User: On my target, a DUF3253 domain-containing protein, the surface for a nanobody to cover consists of short strands, their adjoining loops and parts of the flanking helices.

The target sequence is: MTTILHSPTLDSILMVEEALQHMNYPKKTELWKALPKKMMYQTFCLIIDYLEQSGKLLMDKDGRIVWTWNPTMIKKIQKPGVKLR

The starting nanobody is: QVQLVESGGGLVQAGGSLRLSCAASGLTGTILNMGWFRQAPGKEREFVAAINRVGNTNYADSVKGRFTISRDNSKNTQYLQMNSLKPEDTAVYYCAAGVLLAGSGSRYVAYWGQGTQVTVSS

Structure prediction before any mutation:
């Protein structure tokens, strides 16, 4: 007999990341309710825990969240030869 | 017990600069994130700036280009350089750190400083 905990899909993780980046300092519950697709709160909490441990977000003492990940330290190529789609 | 202590606040004229410091002591784990928040009288607390352990930064739109966050991991200290200050920047500034505690279970705890007053006069 096993209790099955559903692992978050990559798409669900990316959805939470995207939503957080477009919100200004939301509470955890505000972020969860604002997702474009509903997910179980337990799954959402797993995603938040993962993002915290990965150093991608910071939660304040009131349970509000800020996105802290910005991988844009690569200098721009002024005249790119190839663009990624 | 982790403690965060802010310093560097004070009174400054508009257009001036201040540098805030936040030192962590009693650390028993790895600081993943550090950041600054502020709260003006009668307003909700707002995010100012954050930096993760690899040096990636994020800023509120209202401070981009004027404020710079940095960290010195050897001293467990973060800094907020505030340039071109405006009266609207007047607030109590709080530092925070997210720490992954040593041990099993991946325990994450956020710690907060007591706050330091920044006042920008016109």
């Amino acid at each position: 007999m096993t209790t099955i905990l559903h692992s978050p899909t990559l798409d669900s993780i990316l959805m939470v990341e995207e939503a957080l980046q477009h919100m200004n300092y939301p509470k955890k519950t505000e972020l969860w309710k604002a997702l474009p697709k509903k997910m179980m709160y337990q799954t959402f909490c797993l995603i938040i825990d993962y993002l915290e441990q990965s150093g991608k977000l910071l939660m304040d003492k009131d349970g509000r969240i800020v996105w802290t990940w910005n991988p844009t330290m690569i200098k721009k190529i002024q005249k790119p030869g190839v663009k990624l789609r | 017990q982790v403690q965060l202590v802010e310093s560097g606040g004070g009174l400054v004229q508009a257009g001036g600069s201040l540098r805030l410091s936040c030192a962590a002591s009693g650390l028993t784990g790895t600081i993943l994130n550090m950041g600054w928040f502020r709260q003006a009288p009668g307003k909700e607390r707002e995010f100012v700036a954050a930096i993760n352990r690899v040096g990636n930064t994020n800023y509120a739109d209202s401070v981009k280009g004027r404020f710079t966050i940095s960290r010195d991991n050897s001293k467990n200290t973060q800094y907020l350089q505030m340039n071109s200050l405006k009266p609207e920047d007047t607030a109590v500034y709080y530092c925070a750190a997210g720490v992954l505690l040593a041990g099993s279970g991946s325990r994450y705890v956020a710690y907060w400083g007591q706050g330091t007053q920044v006042t920008v006069s016109s």

Where does that leave us?

Expert: The starting nanobody has no reliably predicted position on that surface. All structures and binding outcomes here come from computation rather than measurement. Numbering runs sequentially along each chain, not by an antibody scheme. Every swap is in the nanobody, and each mutant is compared with the template, the best design so far.

User: Does S106D, in CDR3, bring stronger predicted binding than the start?

Expert: No, predicted binding about matches it. The aspartate finds no lasting partner on the target, so the added negative charge has no evident use. The start remains the template.

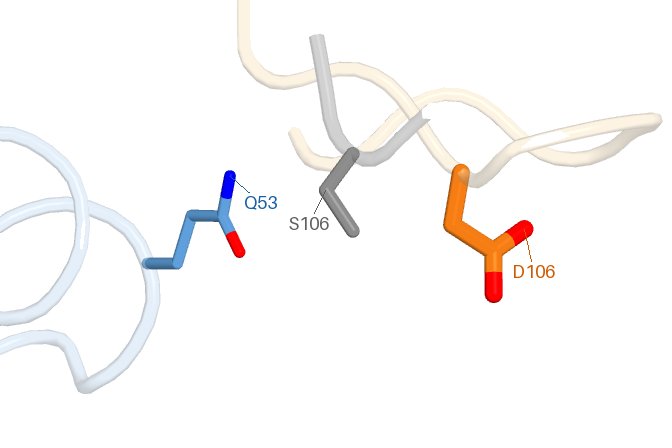
S106D near target Q53, with the old side chain gray, the new one orange and the target's residues blue. Each close-up shows one of several predicted models, with close polar atoms joined by dashes; only those that persist from model to model count as bonds in the text.

User: Which direction does predicted affinity move with A110L, also in CDR3?

Expert: It stays roughly put, and the swap is dropped. With alanine or the larger, greasier leucine, the nanobody's placement is uncertain, so we learn little about this position.

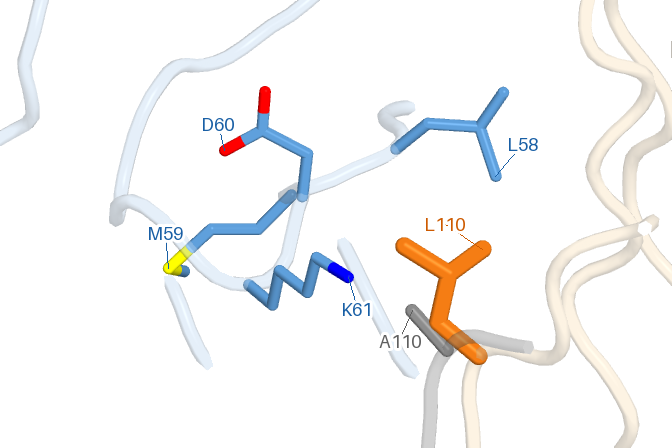
A110L with target L58, M59, D60 and K61.

User: What do T30S and M34Y in CDR1, plus N58K in CDR2, do to affinity?

Expert: They raise predicted affinity greatly, and this mutant becomes the template. The nanobody now has a defined position. Its K58 lies against target V66, a contact suited to lysine's long hydrocarbon stem. Its Y34 only grazes target L58, and S30 makes no consistent contact. K58 has the clearest contact, but the swaps arrive together, so none can take the credit alone.

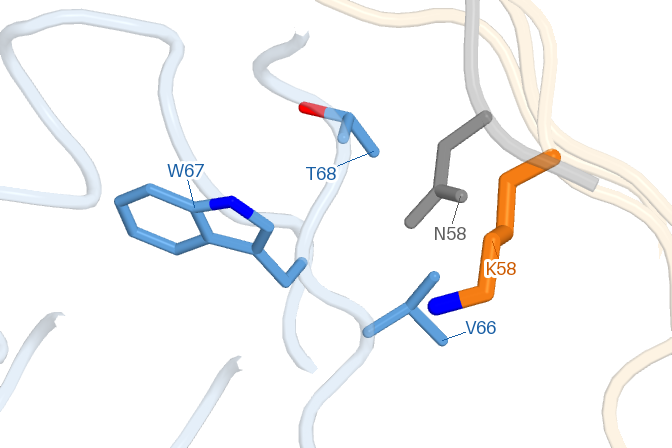
N58K with target V66, W67 and T68.

User: Does G35D, in CDR1, strengthen predicted binding?

Expert: No, it weakens sharply, and the template stands. Nanobody G35 just brushes target L58, and with aspartate the complex is no longer well defined. Glycine probably leaves room for that leucine, whereas aspartate brings bulk and a charge that is costly to bury.

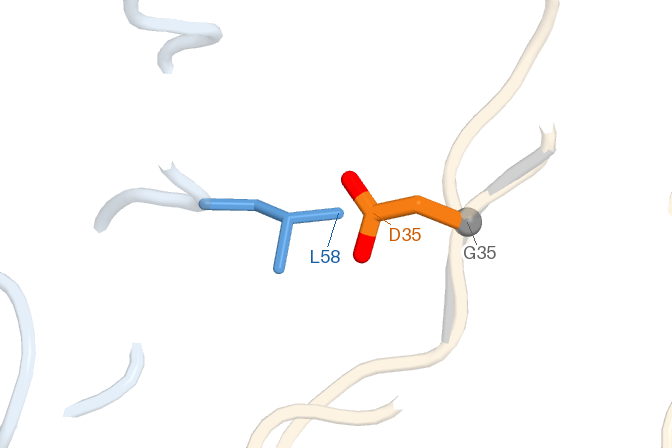
G35D overlaid on the template's pose, beside target L58.

User: Which way does affinity go with N33T in CDR1, N52Q in CDR2 and G98A in CDR3?

Expert: Far downward in the prediction, so none is kept. Nanobody N33 hydrogen-bonds to target T68 and the backbone of target G55 and L57, while resting against target L58 and T68. Nanobody N52 bonds to the target's T68 backbone, and G98 skims target L58. The mutant has no dependable placement. Such hydrogen bonds need the right reach, which shorter threonine or longer glutamine may lack, but the swaps' effects cannot be separated.

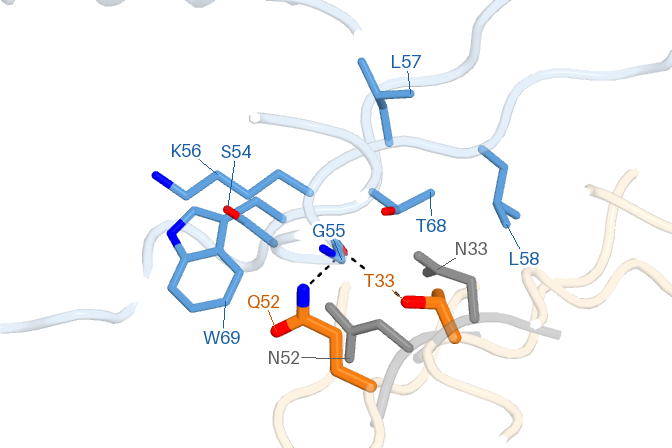
N33T and N52Q amid target S54 to L58, T68 and W69.

User: What do Y34M, N56D and Y108R, one in each CDR, do to affinity?

Expert: They reduce predicted affinity heavily and are discarded. In the template, nanobody Y34 is marginal to the interface, N56 meets target N70 and hydrogen-bonds to its backbone, and Y108 leans on target E52 and Q53. The mutant loses that defined arrangement. Aspartate cannot donate a side-chain hydrogen bond as asparagine can, and arginine lacks tyrosine's ring; either could matter.

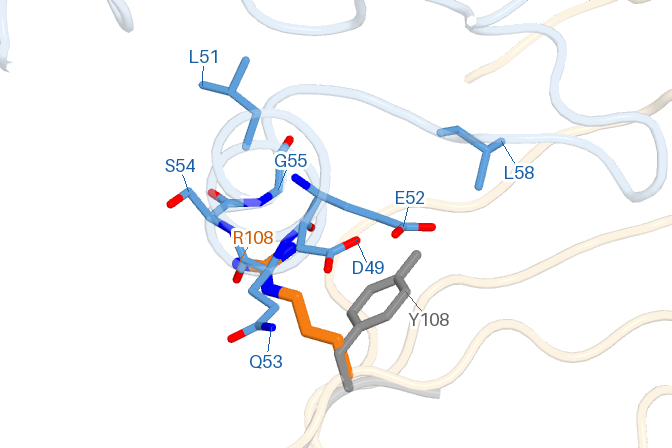
Y108R overlaid on the template's pose, with target D49, L51 to G55 and L58.

User: Does Y108S by itself give stronger predicted binding?

Expert: No, much weaker, so tyrosine stays. Serine keeps a hydroxyl but lacks the ring that covers target E52 and Q53, and the nanobody's placement becomes uncertain. This single swap suggests that the broad aromatic contact on the target's helix helps hold the complex together.

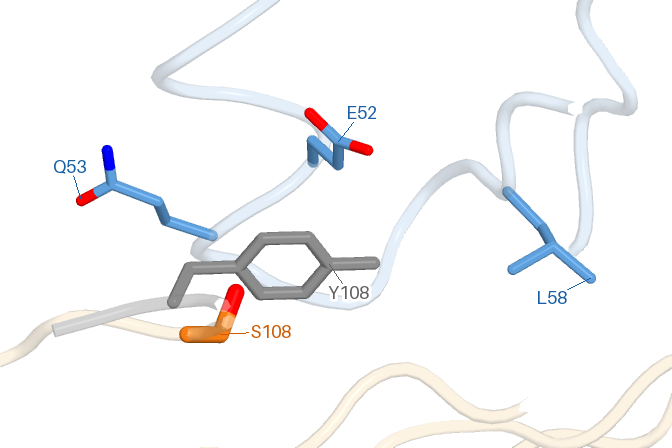
Y108S overlaid on the template's pose, with target E52, Q53 and L58.

User: Where does affinity head with G98Y, in CDR3?

Expert: Steeply downward, by prediction, and glycine is retained. Its faint contact with target L58 gives way to an unresolved complex. A tyrosine may simply not fit, or the loop may need glycine's backbone freedom. Either would be compatible with the earlier mutant containing G98A.

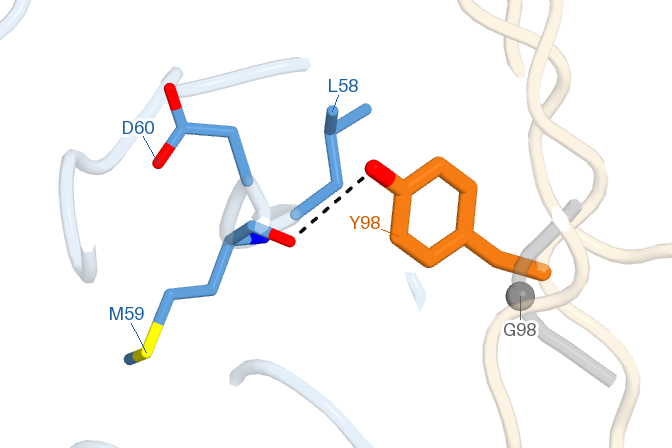
G98Y with target L58, M59 and D60.

User: What does A50E, in CDR2, do to affinity?

Expert: It cuts predicted affinity severely, leaving the template unchanged. Nanobody A50 lightly touches target L58 and T68, while the glutamate mutant has no clear docking position. As at nanobody position 35, the likely trouble is a larger, charged group in a tight space beside the target's leucine.

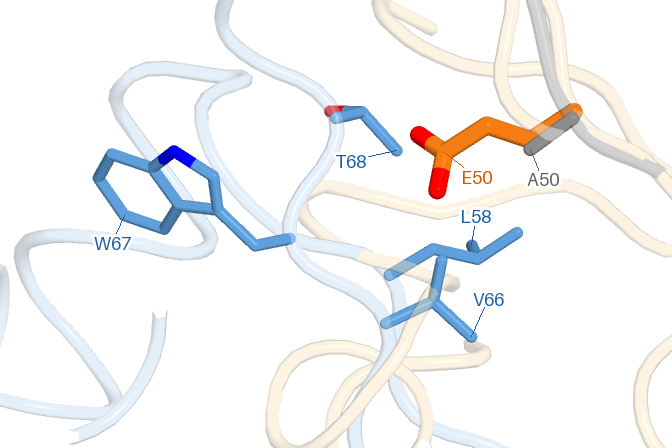
A50E overlaid on the template's pose, with target L58, V66, W67 and T68.

User: Does A110K, in CDR3, bring stronger predicted binding than the template?

Expert: Yes, much stronger, making this the new template. The alanine has no regular partner. Lysine reaches target E52, lies against it and forms a salt bridge, and it also hydrogen-bonds to the backbone of target M59. Its length and positive charge seem well matched to this acidic spot. Elsewhere, nanobody Y108 gains a hydrogen bond to target E52 and nanobody V54 settles against target W69, so the benefit may extend beyond the lysine itself.

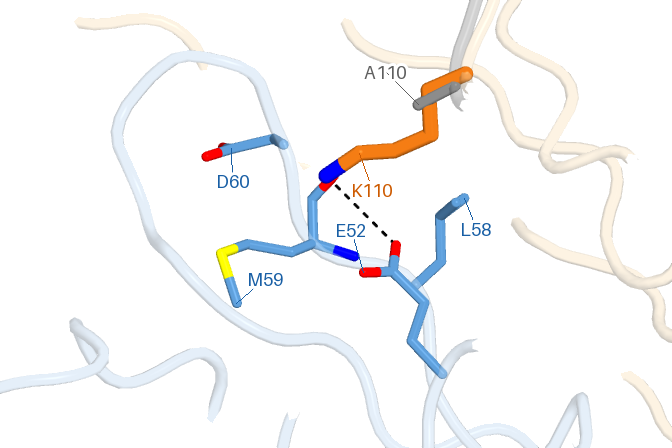
A110K with target E52, L58, M59 and D60.

User: Which direction does affinity move with Y34V, in CDR1?

Expert: Essentially nowhere in the prediction, so the template keeps Y34. Valine, like tyrosine, makes only glancing contact with target L58. The aromatic ring appears dispensable here, even though it arrived in a mutant with a large predicted gain.

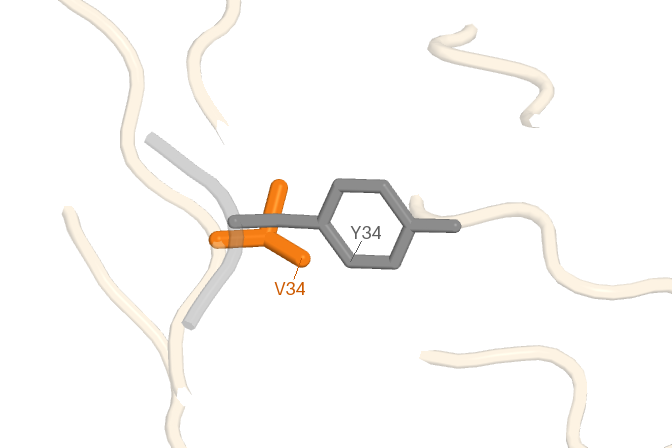
Y34V, with no target residue close enough to be drawn.

User: And what does N33S, next door, do to affinity?

Expert: It reduces predicted affinity, so asparagine stays. Serine merely brushes target G55 and L58, losing the hydrogen bonds to target G55, L57 and T68. Nanobody N56 picks up a contact with target W69, which does not make up the loss. Being polar is apparently not enough: asparagine's amide reaches farther and can donate and accept bonds at once.

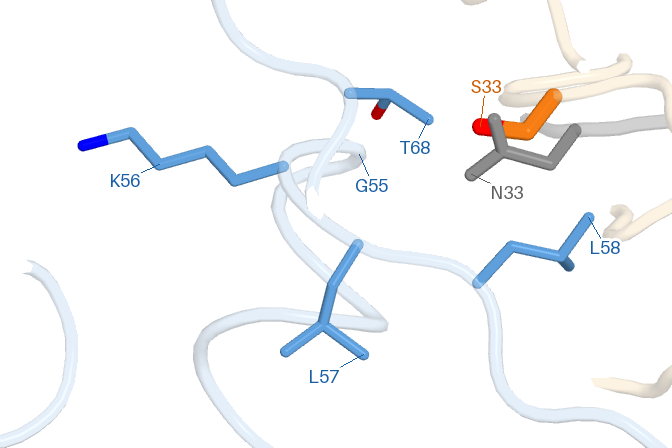
N33S with target G55, K56, L57, L58 and T68.

User: Do L32N in CDR1, with Y108G and K110F in CDR3, strengthen predicted binding?

Expert: No, it weakens drastically, and all are left behind. Nanobody L32 normally nestles against target Q53 and G55, while Y108 and K110 both grip target E52. The mutant cannot be placed with confidence. It gives up a hydrophobic side chain, the tyrosine ring and the salt bridge together. Given Y108S, losing the ring might be enough by itself.

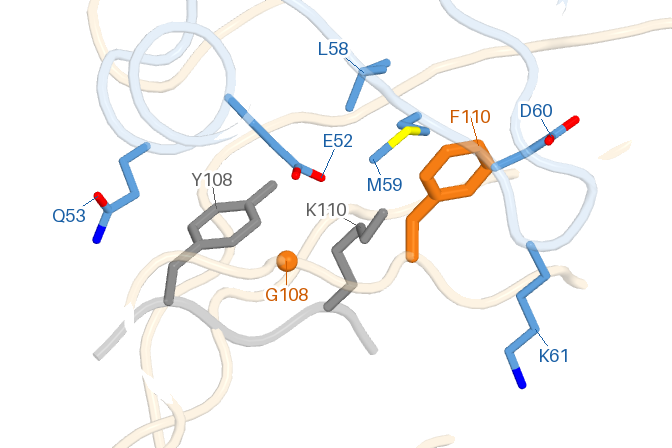
K110F and Y108G with target E52, Q53 and L58 to K61.

User: Which way does affinity move with L32E, N52T and K110H, spread across the CDRs?

Expert: Strongly downward, as modelled; the template holds and the mutant has no settled pose. Glutamate puts a charge where leucine meets target Q53 and G55. Threonine may miss asparagine's bond to the target's T68 backbone. Histidine, shorter than lysine and mostly neutral, is a poor substitute in the salt bridge to target E52. Each is plausible, but none is isolated.

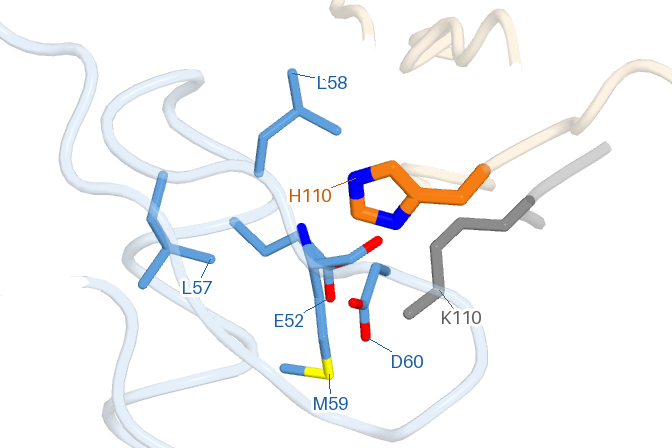
K110H with target E52, L57, L58, M59 and D60.

User: What do N33V and G35E in CDR1, plus K58T in CDR2, do to affinity?

Expert: They lower predicted affinity a great deal and are not carried forward. The docking becomes uncertain. Valine's side chain cannot make N33's hydrogen bonds, glutamate probably crowds target L58, and threonine has less reach toward target V66 than lysine. The first two echo N33S and G35D, so this says little about K58T itself.

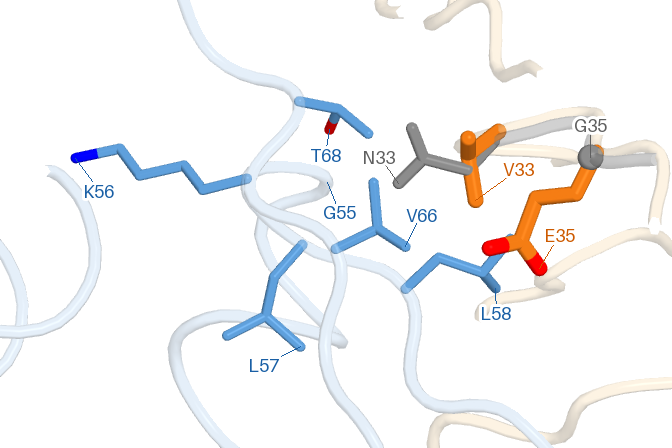
N33V and G35E overlaid on the template's pose, with target G55 to L58, V66 and T68.

User: Does R53Y, in CDR2, bring stronger predicted binding?

Expert: Yes, stronger, and it becomes the template. The arginine only skims target S54, whereas tyrosine rests against target G55 and W69. A flat ring plausibly suits the exposed backbone of a glycine and a neighboring tryptophan better than a flexible, charged chain does.

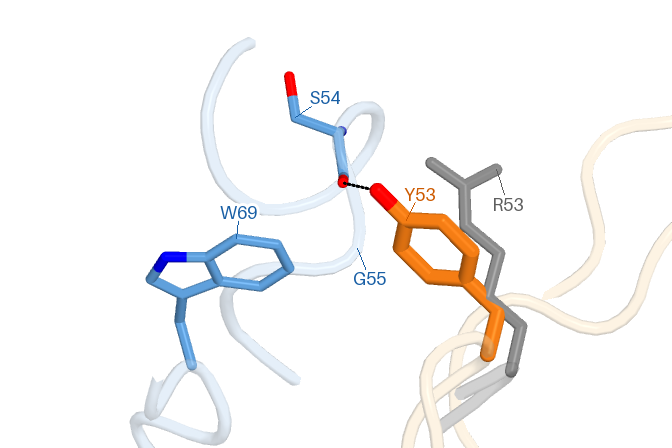
R53Y with target S54, G55 and W69.

User: Which design comes out best overall?

Expert: That R53Y mutant, which also carries T30S, M34Y, N58K and A110K. It has a confidently modelled interface and far stronger predicted binding than the start.

Its sequence is: QVQLVESGGGLVQAGGSLRLSCAASGLTGSILNYGWFRQAPGKEREFVAAINYVGNTKYADSVKGRFTISRDNSKNTQYLQMNSLKPEDTAVYYCAAGVLLAGSGSRYVKYWGQGTQVTVSS

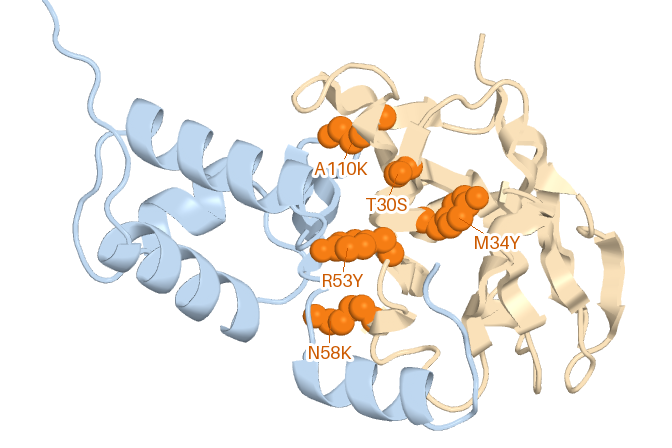
The whole final complex, with the target pale blue, the nanobody pale orange and side chains that differ from the start as orange spheres.

User: So what does this target want from a binder?

Expert: Single swaps give the firmest guidance. At target E52 and Q53, the predictions favor a long, positive side chain at nanobody position 110 and an aromatic ring at 108. They favor asparagine at nanobody 33, bonding to target G55, L57 and T68, and tyrosine at nanobody 53, against target G55 and W69.

Other nanobody contacts are changed only in groups, so their importance is less certain: L32 against target Q53 and G55, N52 and N56 bonding to the backbone of target T68 and N70, and K58 meeting target V66 and bonding to the backbone of target W67.

Some contacts go untested. Nanobody V54 touches target W69. In the framework, F37 and F47 cover a hydrophobic patch including target Y25 and V66, and W112 lies against target D60 and K61. Nanobody E44 and R45 form salt bridges with target R64 and D62, respectively.

Around target L58, the predictions favor keeping nanobody positions 35, 50 and 98 small and uncharged, while 34 accepts valine or tyrosine. They argue against acidic or bulky groups at those three tight positions, shortening N33, or removing the ring of Y108.